# Editing a nanobody against Pseudomonas acyl carrier protein

The target is acyl carrier protein from Pseudomonas: MIMETLEQRVKRVVASELAVDLAQIGNQDSFVGNLGADSLARVELVTALETEFELTIPDDQADSLQTVQQVIDYLRQASEQAVPA

The starting nanobody, numbered sequentially along its chain: QLQLVESGGGLVQAGGSLRLSCTASGSIRIMGWFRQGPGKEREFVASIWGAEGAIYYADSVKGRFTISRDNAKNTLYLQMNSLKSEDTAVYYCAAVDESSPGIAYSHWGKGTRVTVSS

Predicted complex (target, then binder):
């Protein structure tokens, strides 16, 4: 099986949590405005992303994650800042 | 177990160039270069992500360093041009294991030393 890209992994989580068709998710679609997320769905989405990628997203950072692309950019930056103990 | 072997470090004059190589023994999802200068914390230099090959650079090296990957040889390269004394560091190849669900670099080479002299 070919490994999923970062984009594909994020979209899979979004599709599952927001109950939307994976094929219908654009990278710049707003979770609230375009994909119909309410406040609870947003919290659950952030929790699911933390589980999928094995990290903690501080609340103030989570509030800024409103699109697939913003999640992708956040994850990349988090990866760059991680260093061994 | 995944192993990463760096080479290509050495002594070079400011303004000069070096090419670093890193050969991986297994499948890699994300590969990158980090460096640690004297008295400093290890810092990100450049990365290449996934099958699409998305590439990212630290601001301090943009325009001077080029990361590339030869998937057939399972080898990561860092071409370093216009070197400055500030680039003096031990350079580490790092990878996120294909089997890992996270994005944290879990495998690290032993490092190769780059010294840029005036």
């Amino acid at each position: 099986m070919i490994m999923e890209t970062l984009e594909q992994r994020v979209k899979r989580v979004v599709a599952s949590e927001l109950a939307v068709d994976l094929a219908q998710i654009g990278n710049q679609d707003s979770f609230v405005g375009n994909l119909g997320a309410d406040s609870l769905a947003r919290v659950e989405l952030v929790t699911a992303l933390e589980t999928e990628f094995e990290l903690t997203i501080p609340d103030d950072q989570a509030d800024s994650l409103q699109t697939v692309q913003q999640v992708i950019d956040y994850l990349r930056q988090a990866s760059e800042q991680a260093v061994p103990a | 177990q995944l192993q990463l072997v760096e080479s290509g470090g050495g002594l070079v004059q400011a303004g000069g160039s070096l090419r670093l190589s890193c050969t991986a023994s297994g499948s890699i999802r994300i590969m990158g270069w980090f460096r640690q200068g004297p008295g400093k914390e290890r810092e990100f230099v450049a990365s290449i992500w996934g099958a699409e090959g998305a590439i990212y650079y630290a601001d301090s090296v943009k325009g001077r360093f080029t990361i590339s990957r030869d998937n057939a040889k399972n080898t990561l390269y860092l071409q370093m041009n216009s070197l400055k004394s500030e680039d003096t560091a031990v350079y580490y190849c790092a990878a996120v294991d294909e089997s890992s669900p996270g994005i944290a670099y879990s495998h690290w080479g032993k490092g190769t030393r780059v010294t840029v002299s005036s």

Every structure here is a prediction, and every statement about binding is inferred from those predictions rather than measured.

## Variant 1: Y56N/P101A

Q: Binder Y56 rests against target R76, while binder P101 touches target E54 and hydrogen-bonds to target R9 through its backbone. What does Y56N/P101A do?

A: It underperforms in silico, so the starting design remains the parent, the design on which the next edits are made. The variant cannot be placed reliably on the target. Losing either ring could cost contact surface, but the two effects cannot be separated.

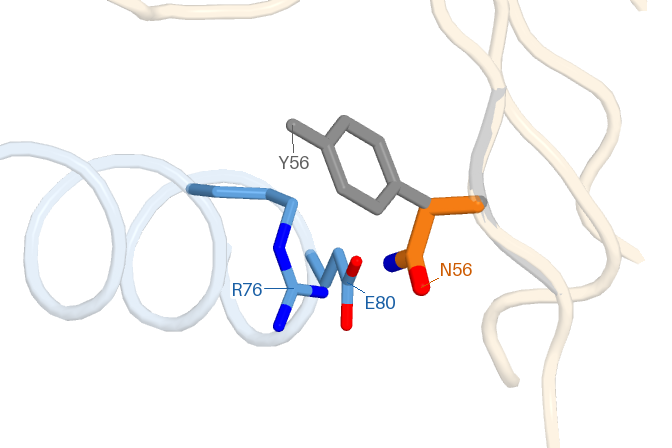
Y56N overlaid on the parent's pose, with the old side chain gray, the new one orange, and target R76 and E80 blue. Each close-up shows one of several predicted models, with close polar atoms joined by dashes; the text follows the consensus of the predictions, so the two can differ.

## Variant 2: Y56D

Q: Y56D alone replaces the ring beside target R76 with a short acid. How does that trade work out?

A: The edit is predicted to diminish binding and is dropped. No dependable binding geometry emerges. An opposite charge near arginine looks attractive, but aspartate probably lacks the reach and surface to lie along that side chain.

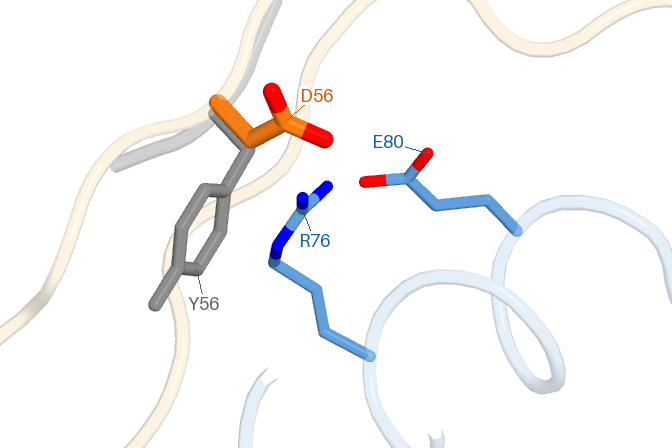
Y56D overlaid on the parent's pose, beside target R76 and E80.

## Variant 3: R29Y/Y56H

Q: Binder R29 touches target M3 and sits near the like charge of target R9, and binder Y56 leans on target R76. What follows from R29Y/Y56H?

A: The modelled interaction gets stronger, and this variant becomes the parent. H56 keeps the contact with R76 and adds a hydrogen bond to it, while Y29 has no consistent partner. Relief of charge repulsion, the new bond or both may be responsible.

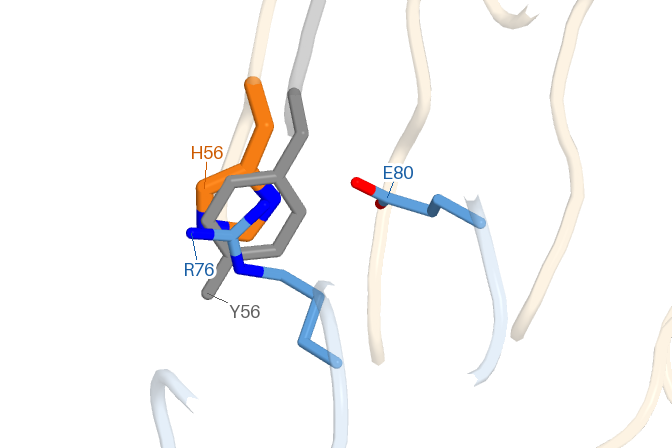
Y56H with target R76 and E80.

## Variant 4: W49Y

Q: Binder W49 now lies against target helix residues L6, R76 and S79 and hydrogen-bonds to target E80. How does the smaller aromatic of W49Y compare?

A: It underperforms by a wide margin in silico, so W49 stays. The variant's placement is uncertain. Tyrosine's single ring probably cannot span the same surface or present its hydrogen-bond donor in the same place.

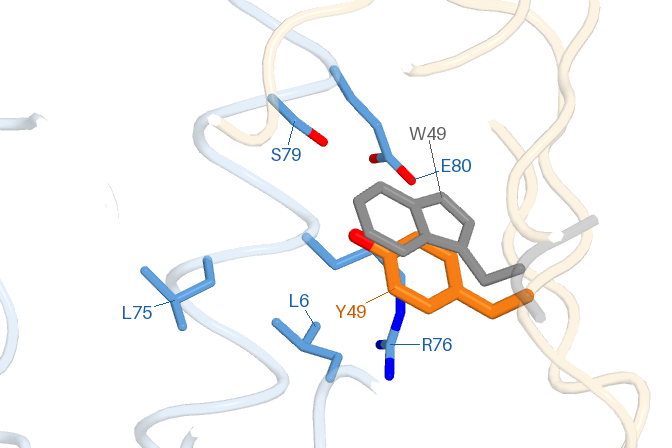
W49Y among target L6, L75, R76, S79 and E80.

## Variant 5: I28T

Q: Binder I28 makes no lasting contact with the target. What happens when I28T makes it smaller and more polar?

A: Predicted binding is essentially unchanged, and the parent keeps I28. Threonine finds no regular partner either, which fits a position outside the interface in this pose.

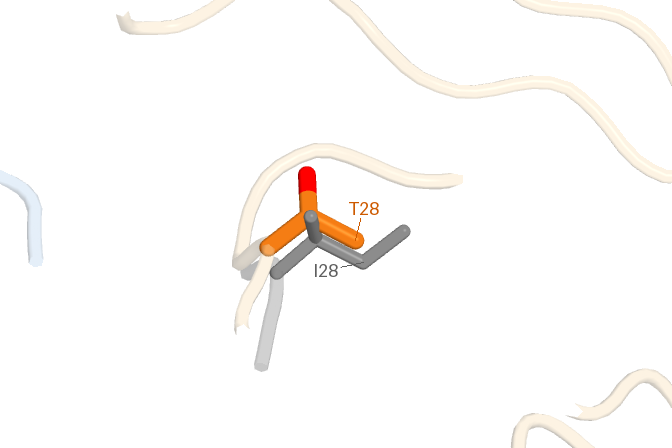
I28T, with no target residue close enough to draw.

## Variant 6: E52D

Q: Binder E52 touched target T5 in the starting design but has no stable contact in the parent. What comes of shortening it by one methylene with E52D?

A: The edit is predicted to boost binding greatly and is carried forward. D52 settles against T5, and binder Y29 now touches target M3 and hydrogen-bonds to target R9 and the backbone of target E4. Meanwhile, binder F34 and S47 let go of target E80, and binder W49 leaves target S79. Since the charge is unchanged, the shorter side chain probably lets the nanobody sit closer to the target's N-terminal segment.

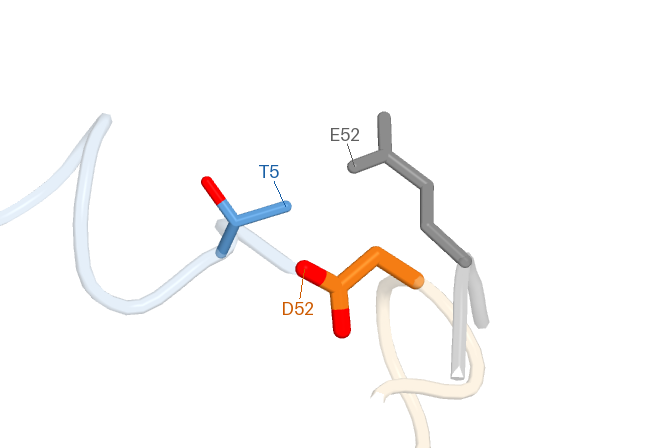
Binder edit E52D beside target T5.

## Variant 7: A51G/I103A

Q: Binder A51 touches target M3 and T5. Binder I103 nestles among target F53, L55, L75 and S79, with a backbone hydrogen bond to S79. What is the effect of A51G/I103A?

A: The modelled interaction gets much weaker, and neither edit is kept. G51 only grazes target M3, E4 and T5. A103 retains just F53, adding a bond between their backbones. Binder Y105 gains target S79, while binder P101 loses target E54. An underfilled hydrophobic patch is a likely cause, though the glycine may contribute.

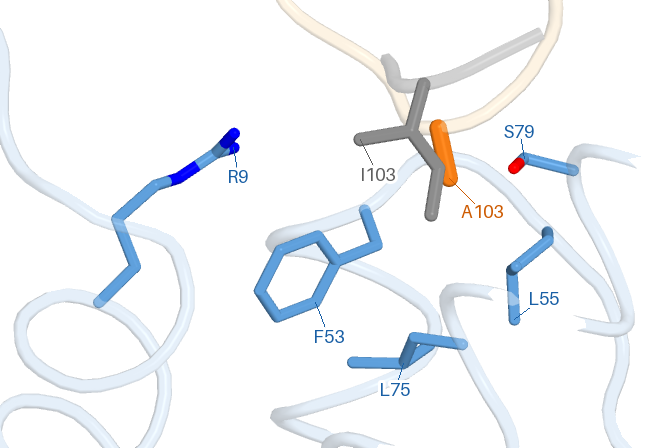
I103A with target R9, F53, L55, L75 and S79.

## Variant 8: H56Y

Q: Binder H56 lies along target R76. Does restoring tyrosine with H56Y matter?

A: The variant ties with the parent in silico, and H56 stays. Tyrosine makes the same contact, so either ring seems to serve. This hints that R29Y drove the gain in variant 3, although the parent has changed since then.

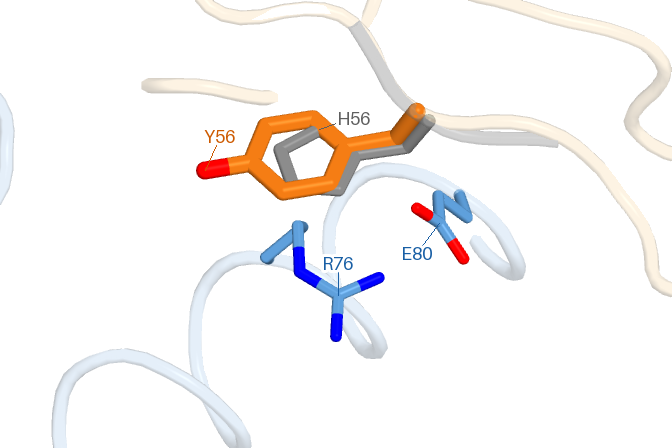
H56Y next to target R76 and E80.

## Variant 9: I28T

Q: With D52 in the parent, binder I28 lightly brushes target M3. What does I28T do in this setting?

A: This time it outperforms the parent in silico and is adopted. T28 brushes M3 just as lightly, so the contacts do not explain the gain. Comparison with variant 5 suggests that an edit's value can depend on the rest of the sequence.

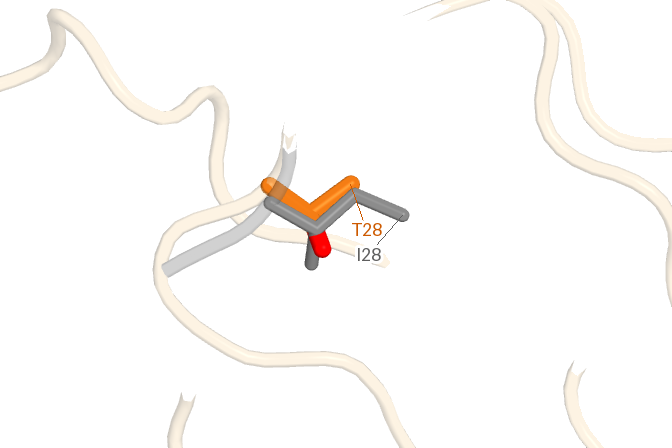
The I28T site, with no target residue within drawing distance.

## Variant 10: D52W

Q: Binder D52 sits against target T5. What if D52W offers that threonine a broad aromatic surface?

A: The edit is predicted to diminish binding sharply, and D52 remains. No trustworthy pose is found. Because glutamate also does much worse than aspartate here, the site probably has room for only a short side chain.

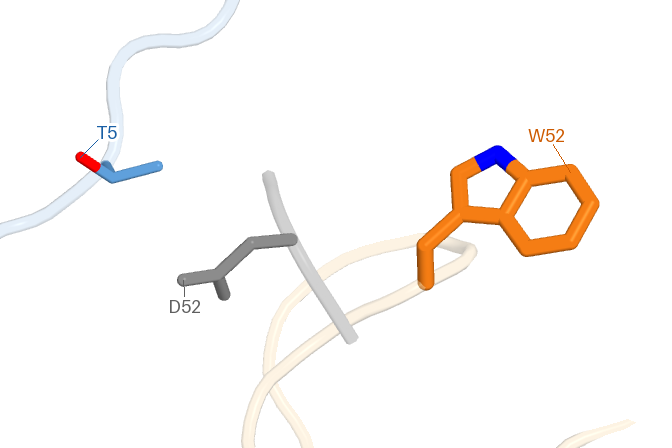
D52W overlaid on the parent's pose, near target T5.

## Variant 11: W49F

Q: Binder W49 now rests on target L6 alone. How does W49F fare?

A: The modelled interaction gets weaker, so tryptophan is retained. F49 still reaches L6, but binder Y29, A51 and E98 lose their packing against target M3. Y29 and E98 turn to target I2, and binder F34 regains target E80. Together with W49Y, this suggests that tryptophan's bulk helps seat the whole interface.

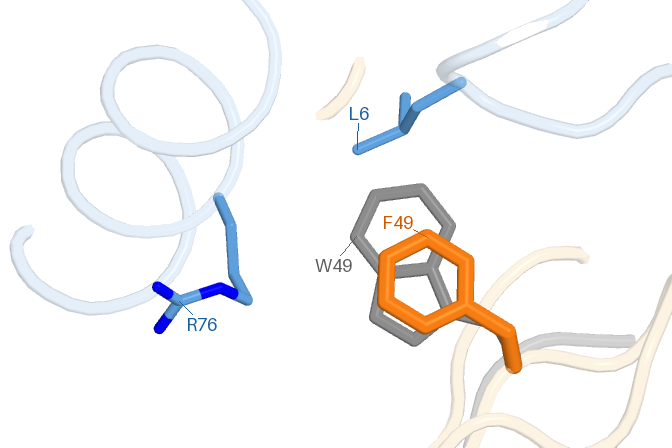
W49F with target L6 and R76.

## Variant 12: G50R

Q: Binder G50 scarcely reaches target M3. What does a long, charged side chain bring in G50R?

A: Predicted binding holds level, and the edit is not taken up. R50 makes fuller contact with M3, but that may be offset by the cost of ordering a flexible side chain.

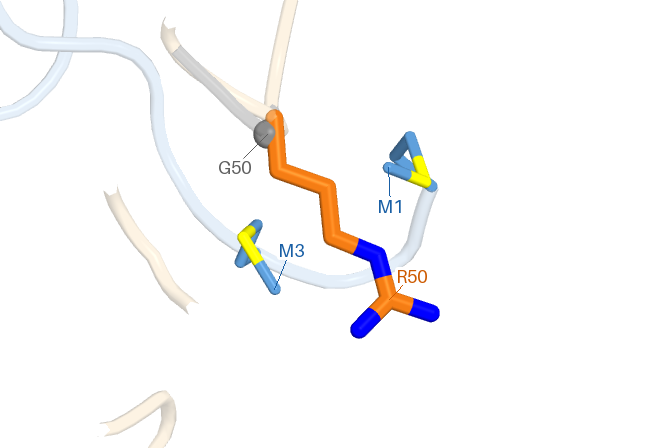
G50R beside target M1 and M3.

## Variant 13: A51Q/H56Q

Q: Binder A51 contacts target M3, E4 and T5, and binder H56 contacts target R76. What results from A51Q/H56Q?

A: The modelled interaction is about as strong as before, and the parent stands. Both glutamines keep the existing contacts, and binder D52 gains a salt bridge to R76. Binder Y29 and E98 move from target M3 to I2 and M1, respectively, while binder W108 loses target V83. Both edits may be tolerated, or their effects may cancel.

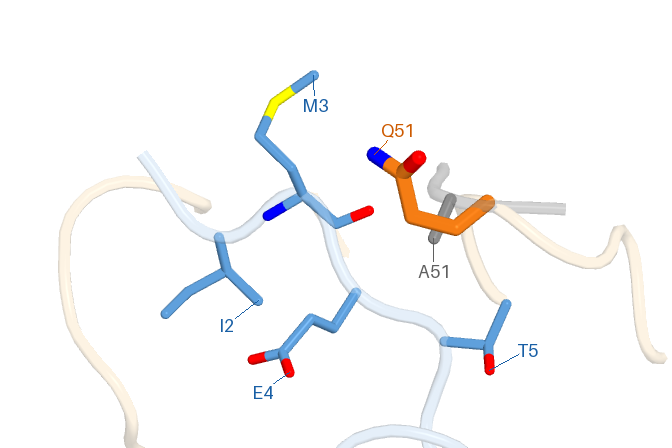
A51Q alongside target I2, M3, E4 and T5.

## Variant 14: A51T

Q: A51T puts threonine where the binder's alanine meets target M3, E4 and T5. How does the design respond?

A: It underperforms heavily in silico, and A51 is kept. T51 touches the same residues, but binder Y29 and E98 lose M3, with Y29 moving to target I2. Similar shifts accompany the neutral variant 13, so they do not explain the drop. Threonine branches next to the backbone, unlike alanine or glutamine, and may fit less easily.

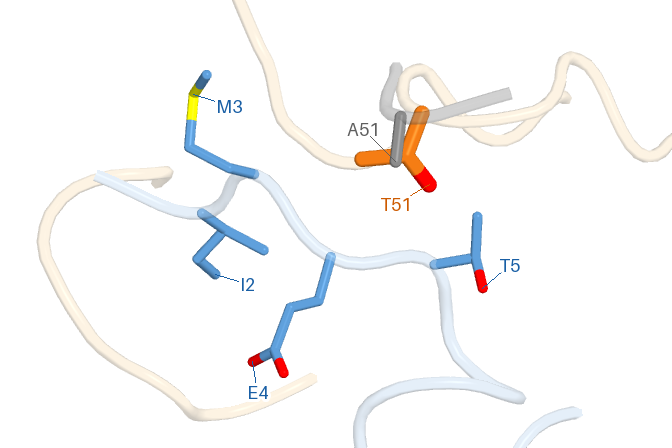
A51T against target I2, M3, E4 and T5.

## Variant 15: P101N/Y105D

Q: Binder P101 touches target E54 and bonds through its backbone to target R9, while binder Y105 skims target S79. What does P101N/Y105D change?

A: The pair is predicted to diminish binding severely and is discarded. The complex has no well-defined arrangement. Removing proline may loosen the loop, or aspartate may be a poor substitute for the ring at 105.

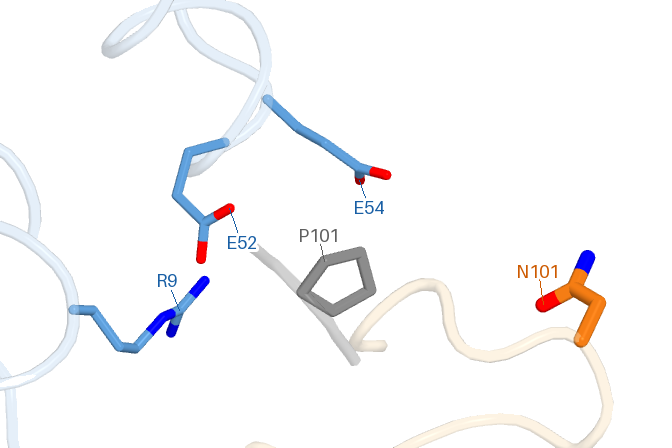
P101N overlaid on the parent's pose, with target R9, E52 and E54.

## Variant 16: P101D

Q: P101D alone puts an acid where the binder's proline meets target R9 and E54. Which way, if either, does predicted binding move?

A: It stays about the same, and the parent keeps P101. D101 preserves the backbone bond to R9 and the contact with E54, despite the nearby like charge. A backbone bond needs no particular side chain, which may explain the tolerance. Proline therefore seems dispensable, casting some suspicion on Y105D in variant 15.

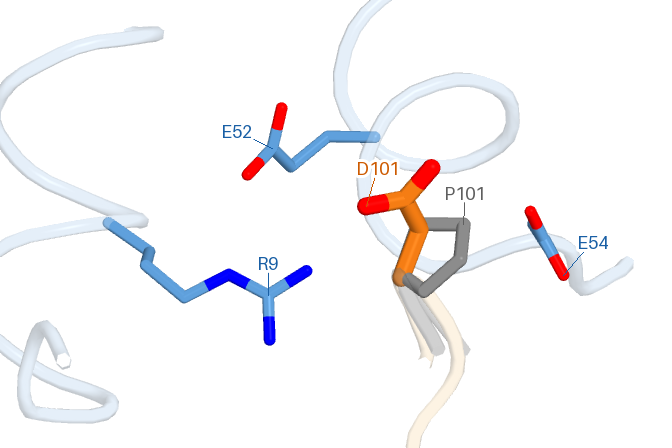
P101D near target R9, E52 and E54.

## Variant 17: Y29Q

Q: Binder Y29 lies against target M3 and hydrogen-bonds to target R9 and the target E4 backbone. Glutamine also forms hydrogen bonds, so how does Y29Q compare?

A: The modelled interaction gets far weaker, and Y29 stays. Q29 merely grazes M3. Binder A51 loses target M3 and T5, and binder D52 loses T5, while binder F34, S47 and W49 recover contacts around target S79 and E80. This largely reverses the shift in variant 6, suggesting that tyrosine anchors that pose.

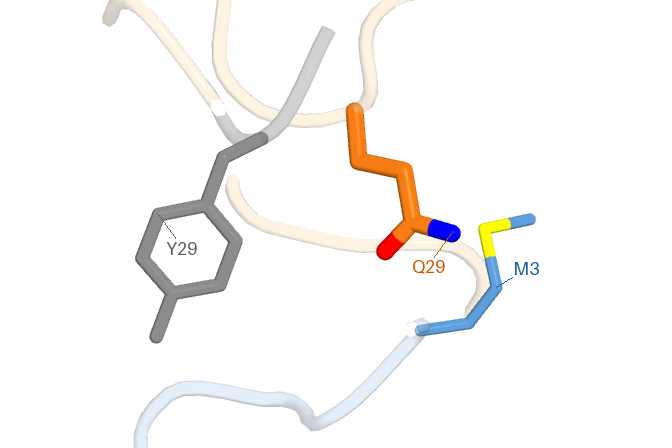
Y29Q near target M3, with the parent overlaid on the variant's pose.

## Variant 18: Y29N

Q: Y29N places a shorter amide where the binder's tyrosine engages target M3, E4 and R9. What is the outcome?

A: In silico, the variant greatly underperforms and is set aside. N29 has no persistent partner, and binder A51 and D52 lose the same contacts as with glutamine. Binder F34, S47 and W49 engage target E80 instead. Neither amide appears to match tyrosine's combination of ring surface and reach.

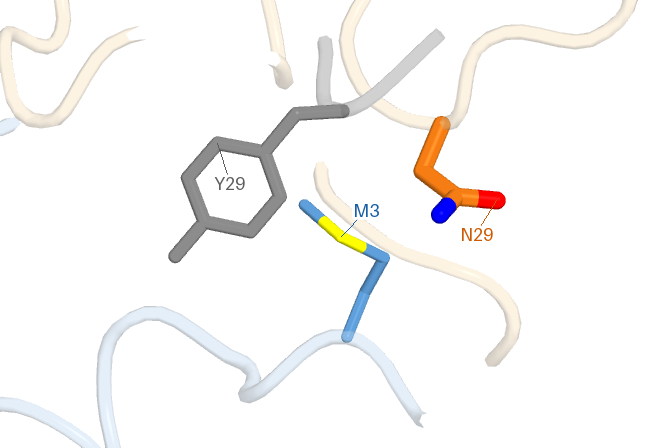
Y29N and target M3, with the parent superimposed on the variant's pose.

## Variant 19: P101Q/Y105F

Q: Binder P101 meets target R9 and E54, and binder Y105 only just reaches target S79. What does P101Q/Y105F yield?

A: These edits are predicted to diminish binding substantially, and neither is kept. Q101 retains the R9 bond and E54 contact, touches target E52, and hydrogen-bonds to the backbones of target T51 and E52. F105 rests on S79, while binder W108 loses target V83. These mostly added contacts do not explain the result. Both variants that replace Y105 fare poorly, but neither isolates it.

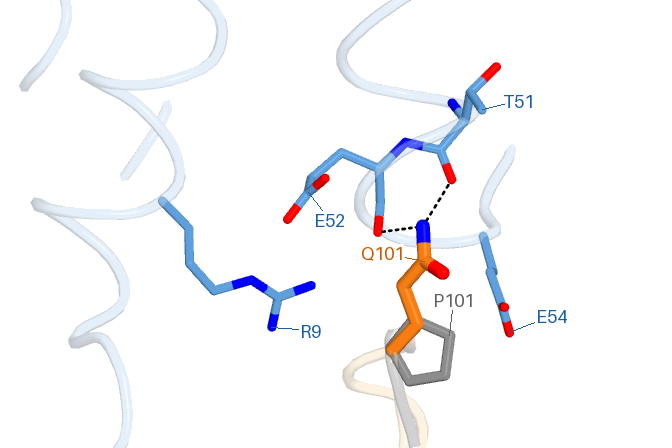
P101Q with target R9, T51, E52 and E54.

## What this target wants from a binder

The best design overall is variant 9, which carries I28T/R29Y/E52D/Y56H. It far outperforms the start in silico, and its interface is predicted with confidence.

Its sequence: QLQLVESGGGLVQAGGSLRLSCTASGSTYIMGWFRQGPGKEREFVASIWGADGAIHYADSVKGRFTISRDNAKNTLYLQMNSLKSEDTAVYYCAAVDESSPGIAYSHWGKGTRVTVSS

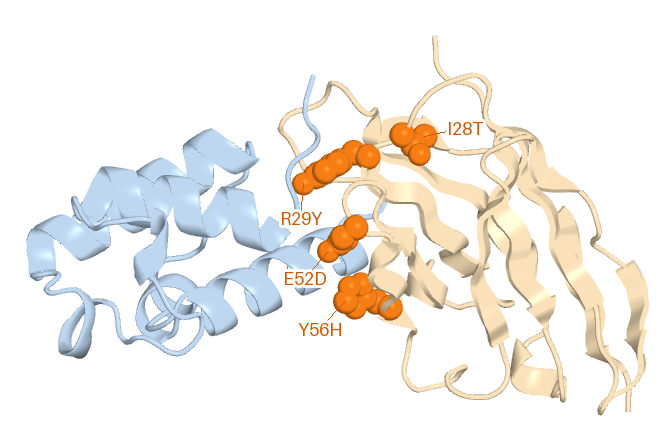
The final complex, with the target pale blue, the binder pale orange and side chains that differ from the start as orange spheres.

The predictions favor a close fit to the target's N-terminal segment. On the binder, that means tyrosine at 29 to reach target M3, E4 and R9, a short aspartate at 52 against target T5, and alanine, or perhaps glutamine, at 51. Threonine at 28 helps in this setting for reasons that remain unclear.

Along the target's helices, the models favor a full tryptophan at binder position 49 against target L6, and histidine, tyrosine or possibly glutamine at 56 against target R76. Binder I103 fills the hydrophobic patch of target F53, L55 and L75, though it is never edited alone. Binder position 101 accepts proline or aspartate, with its backbone bonded to target R9. Binder F34, F44 and W108, whose roles are untested, cover the target's C-terminal stretch.

The predictions argue against smaller aromatics at binder position 49, amides at 29, threonine at 51, long or bulky residues at 52 and aspartate at 56. They also disfavor trimming 51 and 103 together, and both paired replacements of 101 and 105. Added contacts alone do not guarantee stronger predicted binding.